# Designing a minibinder for a DUF6247 family protein

How can one small protein satisfy a helical surface where greasy side chains lie among glutamates, arginines and lysines? That is the problem posed by this DUF6247 family protein from an unclassified Streptomyces. Every structure and binding outcome here is computed, not measured.

Target: MTAQYPEDDEPLIPLPPLTEASLRVAVNHLSLPNGVQFEGEMRTAWETAIQTSSLAPMHAFLRKWGVWVAINRYPARVARLHECERIFAESEERAARRAATAEIGAMLRQVEREIKNYVDVADPQA

Starting binder, 93 residues: MKPLFEFTLYASFDKEDFKEFAKELKELVEEFKKAFEKDEKADRREIRIFILEFEDDDDEGYMLFFRVRVPDSPEARRLQREALEIALRFAER

Each trial edits the reference, meaning the best binder so far, and is compared with it.

## Trial 1

Problem: Is predicted binding stronger or weaker with p.Tyr10Lys?

Solution: Weaker. On the binder's first strand, Tyr10 packs against target Val67, Leu108 and Glu112 and hydrogen-bonds to that glutamate. The lysine variant cannot be placed reliably, suggesting that an opposite charge is no substitute for the ring. Tyr10 stays.

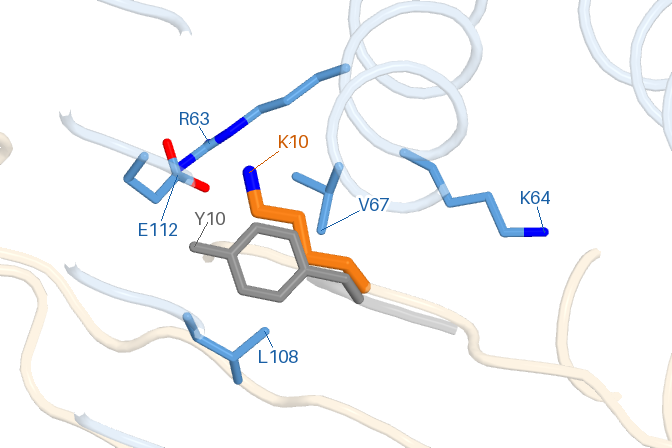
p.Tyr10Lys, laid onto the earlier pose, with the old side chain gray, the new one orange, and target Val67, Leu108 and Glu112 blue. The close-ups each come from a single predicted structure, whose polar contacts are dashed; the text goes by what most predictions agree on, which may be fewer bonds.

## Trial 2

Problem: What is p.Arg81Lys likely to do to binding?

Solution: Likely enhance it greatly. Arg81, on the binder's second helix, has no steady partner, and lysine only grazes target Thr44. Binder Asp57 also loses its salt bridge to target Arg109. These contacts do not explain the gain, but the variant becomes the reference.

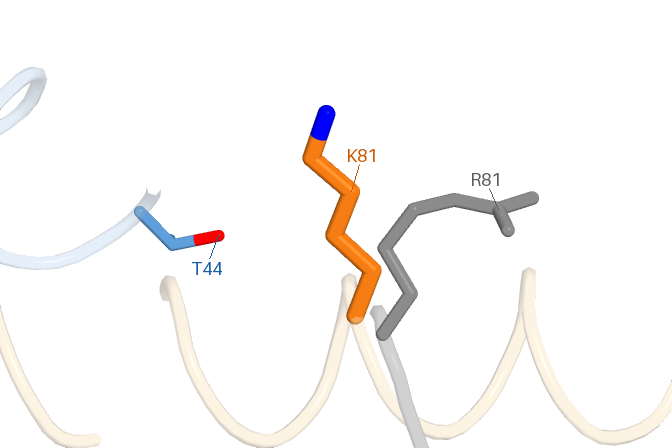
p.Arg81Lys with target Thr44.

## Trial 3

Problem: Evaluate the effect of p.Phe54Val/p.Met63Tyr on affinity.

Solution: Predicted affinity falls sharply. Binder Phe54, on the second strand, covers target Thr101, Ile104, Gly105 and Leu108; valine reaches only Gly105. On the third strand, Met63 touches target Leu108 and Arg109, whereas tyrosine meets Glu112. Lost nonpolar packing may outweigh a new salt bridge from binder Asp58 to target Lys116. Neither edit is kept.

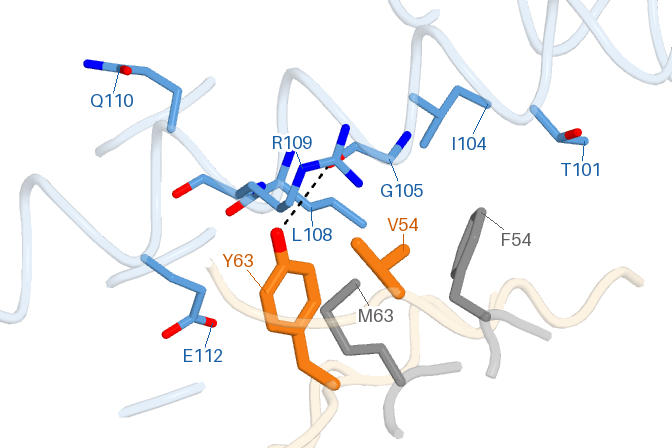
p.Phe54Val/p.Met63Tyr with target Thr101, Ile104, Gly105, Leu108, Arg109 and Glu112.

## Trial 4

Problem: Does p.Arg69Tyr make the binder stick better?

Solution: No, predicted binding is much worse. Arg69, on the binder's third strand, makes no lasting target contact, yet tyrosine leaves the complex without a dependable arrangement. The contacts offer no reason. Arg69 stays.

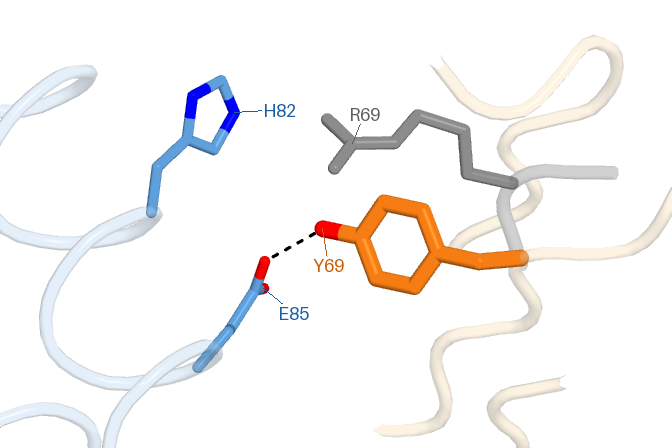
p.Arg69Tyr with target His82 and Glu85.

## Trial 5

Problem: Is binding gained or reduced with p.Gln80His?

Solution: Gained, in the prediction. Gln80, on the binder's second helix, hydrogen-bonds to target Glu41. Histidine keeps that bond and also packs against target Gln37 and Glu41, so its flat ring plausibly adds a snug fit, although contacts shift elsewhere too. His80 joins the reference.

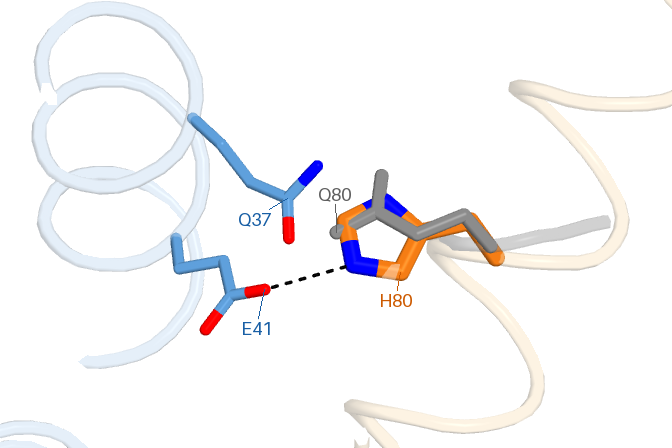
p.Gln80His with target Gln37 and Glu41.

## Trial 6

Problem: Is modelled binding stronger or weaker with p.Asp59Gly/p.Lys81Arg?

Solution: Much weaker. In the current reference, binder Lys81 rests on target Thr44 and forms a salt bridge with Glu47, while Asp59, in a binder loop, has no steady partner. The variant has no trustworthy pose. This agrees with the earlier preference for lysine, though glycine may also loosen the loop. Both edits are dropped.

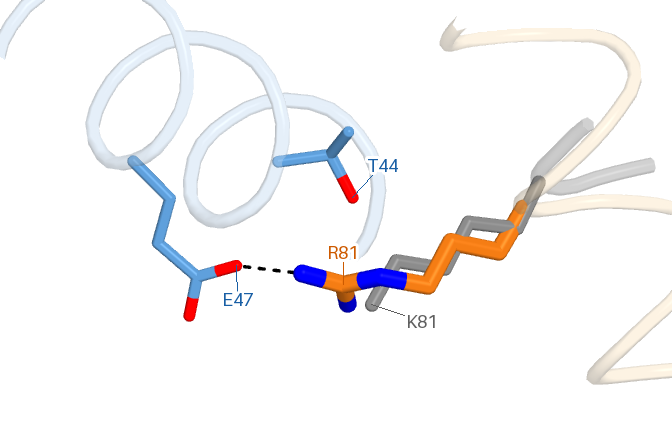
p.Lys81Arg with target Thr44 and Glu47.

## Trial 7

Problem: What is p.Arg48Met likely to do to binding?

Solution: Likely diminish it. On the binder's second strand, Arg48 touches target Ala89 and forms a salt bridge with Glu90. Methionine packs against target Glu85 and Phe88 instead, and neighbouring contacts rearrange. The new packing apparently cannot repay the lost charge pair. Arg48 stays.

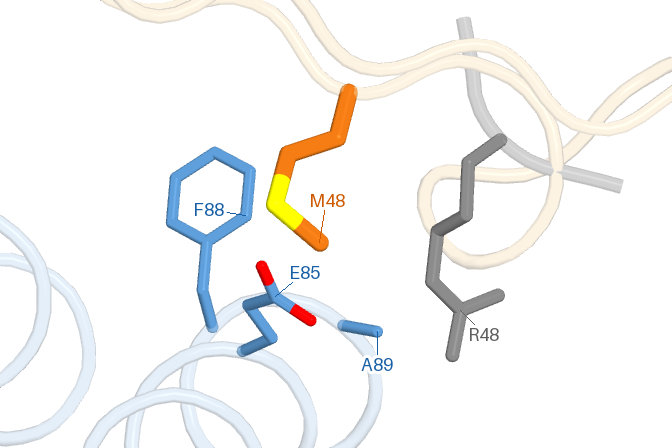
p.Arg48Met, with the old binder laid onto the new pose, beside target Glu85, Phe88 and Ala89.

## Trial 8

Problem: Evaluate the effect of p.Arg67Asn on affinity.

Solution: Computed affinity drops steeply. Arg67, on the binder's third strand, lies against target Glu85 and pairs with its charge. With asparagine, the binder's position becomes uncertain, perhaps because this side chain is too short to cover the glutamate. The edit is discarded.

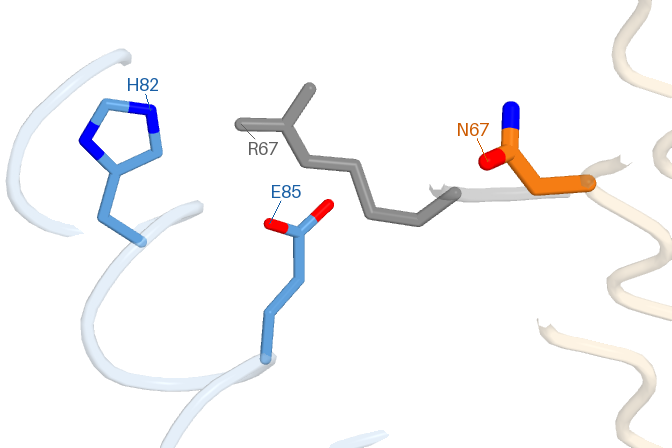
p.Arg67Asn with target His82 and Glu85.

## Trial 9

Problem: Does p.His80Arg make the binder stick better?

Solution: No, it is expected to bind far worse. Binder His80 fits against target Gln37 and Glu41, whereas arginine yields no convincing complex. Despite its complementary charge, arginine may be too long for a spot that accepts glutamine and histidine. His80 stays.

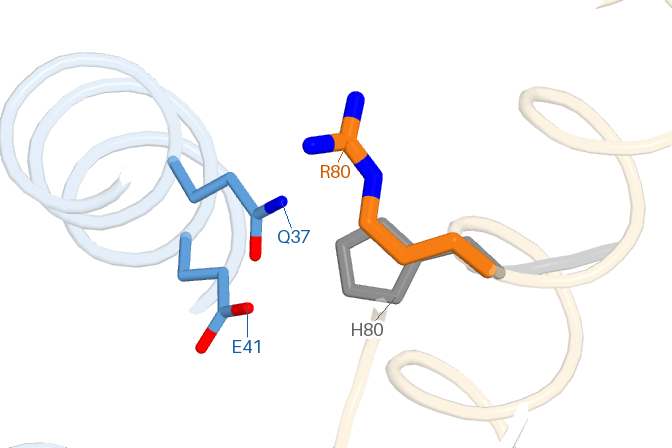
p.His80Arg with target Gln37 and Glu41.

## Trial 10

Problem: Is binding gained or reduced with p.Arg48Glu?

Solution: Greatly reduced, as modelled. Binder position 48 gives up its salt bridge to target Glu90 and places a negative charge near target Glu85. Repulsion probably explains why this costs more than neutral methionine does. Arg48 is retained.

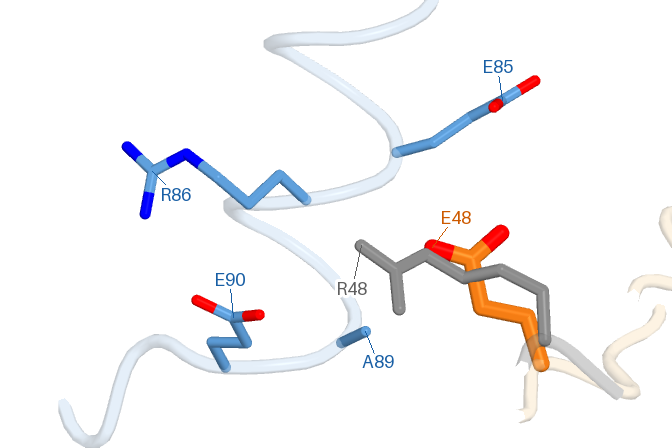
p.Arg48Glu with target Glu85, Arg86, Ala89 and Glu90.

## Trial 11

Problem: Is predicted binding stronger or weaker with p.Phe65Tyr/p.Arg67Tyr?

Solution: Stronger. Both sit on the binder's third strand. Phe65 packs against target Leu81, Glu85, Ile104 and Leu108; Tyr65 keeps the Ile104 and Leu108 contacts and hydrogen-bonds to Glu85. Tyr67 lies against Glu85 without arginine's salt bridge, and binder Glu92 gains a hydrogen bond to target Thr52. The tyrosines may suit Glu85 by covering it while supplying a polar partner, but their contributions cannot be separated. Both enter the reference.

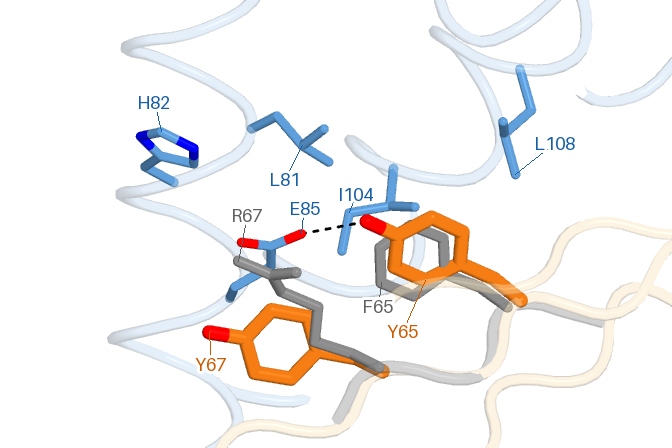
p.Phe65Tyr/p.Arg67Tyr with target Leu81, Glu85, Ile104 and Leu108.

## Trial 12

Problem: What is p.Leu84Glu likely to do to binding?

Solution: Likely diminish it severely. Leu84, on the binder's second helix, packs against target Glu41 and Thr44. Glutamate brings a like charge close to Glu41, probably unsettling this side of the interface: binder Leu88 leaves target Thr44 and Ala45, and binder Glu6 loses its backbone hydrogen bond to target Gln37. Leu84 stays.

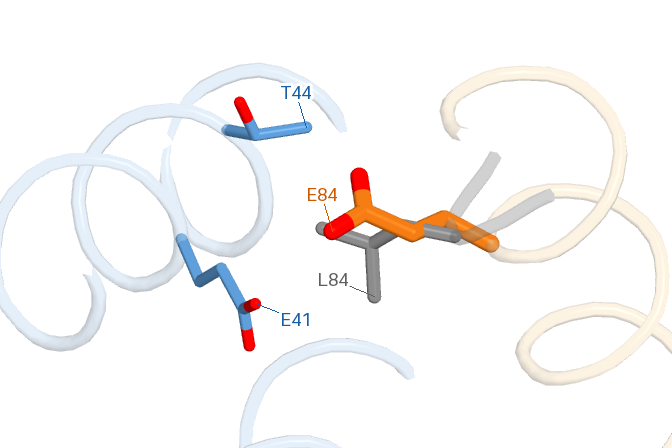
p.Leu84Glu with target Glu41 and Thr44.

## Trial 13

Problem: Evaluate the effect of p.Phe50Val/p.Tyr67Arg on affinity.

Solution: Predicted affinity decreases. Phe50, on the binder's second strand, spans target Glu85 and Phe88, but valine touches only Phe88. Binder Arg67 restores the salt bridge to Glu85, evidently without a net benefit. Either lost ring could be responsible, and the reference keeps both.

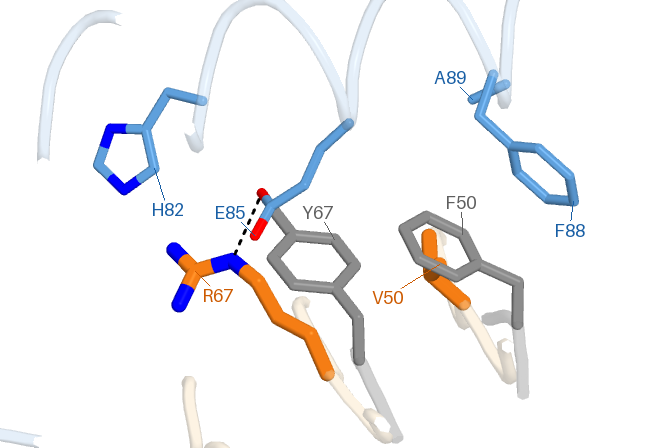
p.Phe50Val/p.Tyr67Arg with target Glu85, Phe88 and Ala89.

## Trial 14

Problem: Does p.Phe54Leu/p.Met63His make the binder stick better?

Solution: No, modelled binding is worse. Binder Leu54 retains target Thr101 and Gly105 but misses Ile104 and Leu108, which phenylalanine reaches. Binder His63 merely brushes target Arg109 and Glu112, replacing methionine's packing on Leu108 and Arg109. Thinner nonpolar coverage is the likely cost. Neither edit is kept.

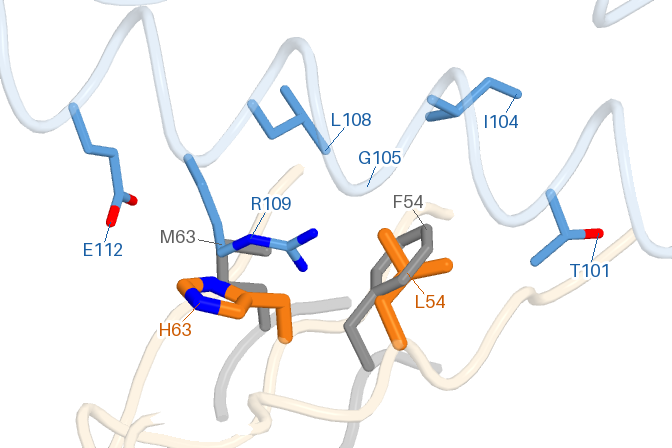
p.Phe54Leu/p.Met63His with target Thr101, Ile104, Gly105, Leu108, Arg109 and Glu112.

## Trial 15

Problem: Is binding gained or reduced with p.Phe54Leu/p.Met63Leu?

Solution: Reduced, by prediction. Binder Leu63 preserves methionine's contacts with target Leu108 and Arg109, while Leu54 again misses Ile104 and Leu108. This points toward the lost ring, though both positions change and binder Glu60 now approaches the like charge of target Glu112. The reference stands.

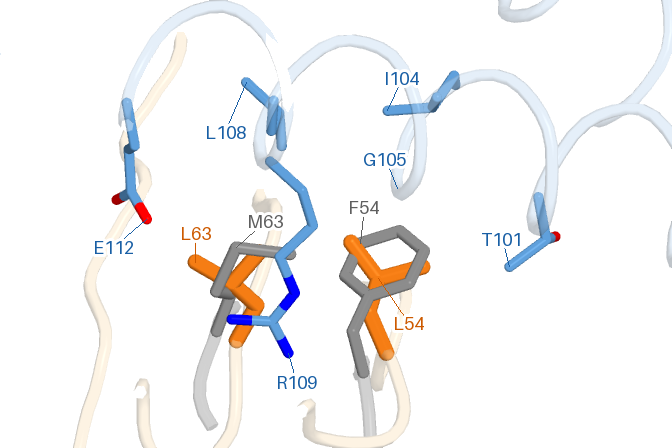
p.Phe54Leu/p.Met63Leu with target Thr101, Ile104, Gly105, Leu108 and Arg109.

## Trial 16

Problem: Is computed binding stronger or weaker with p.Leu52Val/p.Phe54Trp?

Solution: Weaker. On the binder's second strand, Leu52 touches target Phe88, Thr101 and Ile104; valine loses Ile104. Binder Trp54 keeps target Gly105 and Leu108 but, despite its size, loses Thr101 and Ile104. Shape seems to matter more than bulk, though either edit could be at fault. Both are dropped.

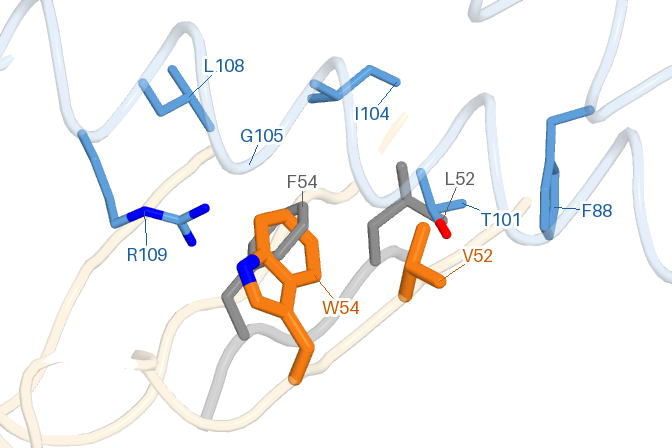
p.Leu52Val/p.Phe54Trp with target Phe88, Thr101, Ile104, Gly105 and Leu108.

## The resulting design

The best design comes from trial 11. It carries p.Phe65Tyr/p.Arg67Tyr/p.Gln80His/p.Arg81Lys and is predicted to bind far better than the start, with a confidently modelled interface.

Final binder: MKPLFEFTLYASFDKEDFKEFAKELKELVEEFKKAFEKDEKADRREIRIFILEFEDDDDEGYMLYFYVRVPDSPEARRLHKEALEIALRFAER

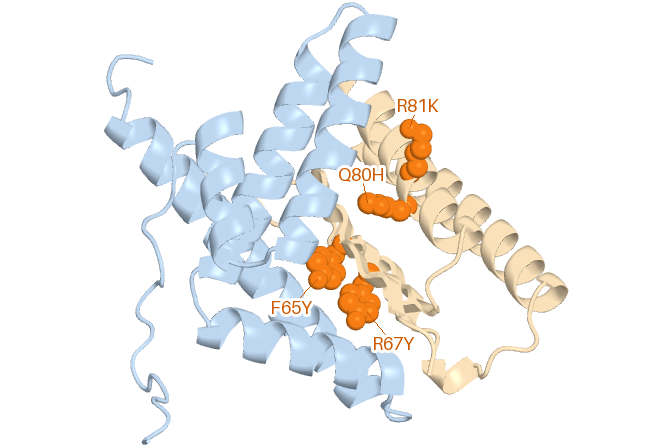
The final complex, with the target pale blue, the binder pale orange, and side chains that differ from the start as orange spheres.

## What this target wants

The predictions favor broad nonpolar packing from the binder's strands. Phe50, Leu52, Phe54 and Met63 together cover target Phe88 and the helical face from Thr101 to Arg109, while binder Tyr10 adds a ring against target Val67 and Leu108. The backbones of binder Glu6 and Thr8 hydrogen-bond to target Gln37 and Lys64.

Near the target's glutamates, the predictions favor specific partners: binder Arg48 for Glu90, the Tyr65 and Tyr67 pair for Glu85, and His80 for Glu41. The binder's second helix also supplies nonpolar packing through Leu84 and Leu88. Lys81 and Arg69 are preferred too, although neither has a steady contact in the final model.

The same predictions argue against acids at binder positions 48 and 84, a short side chain at 67, and paired edits that thin the strand packing. They also warn against adding positive charge simply because a glutamate is near, as both Lys10 and Arg80 fare worse than the residues they replace.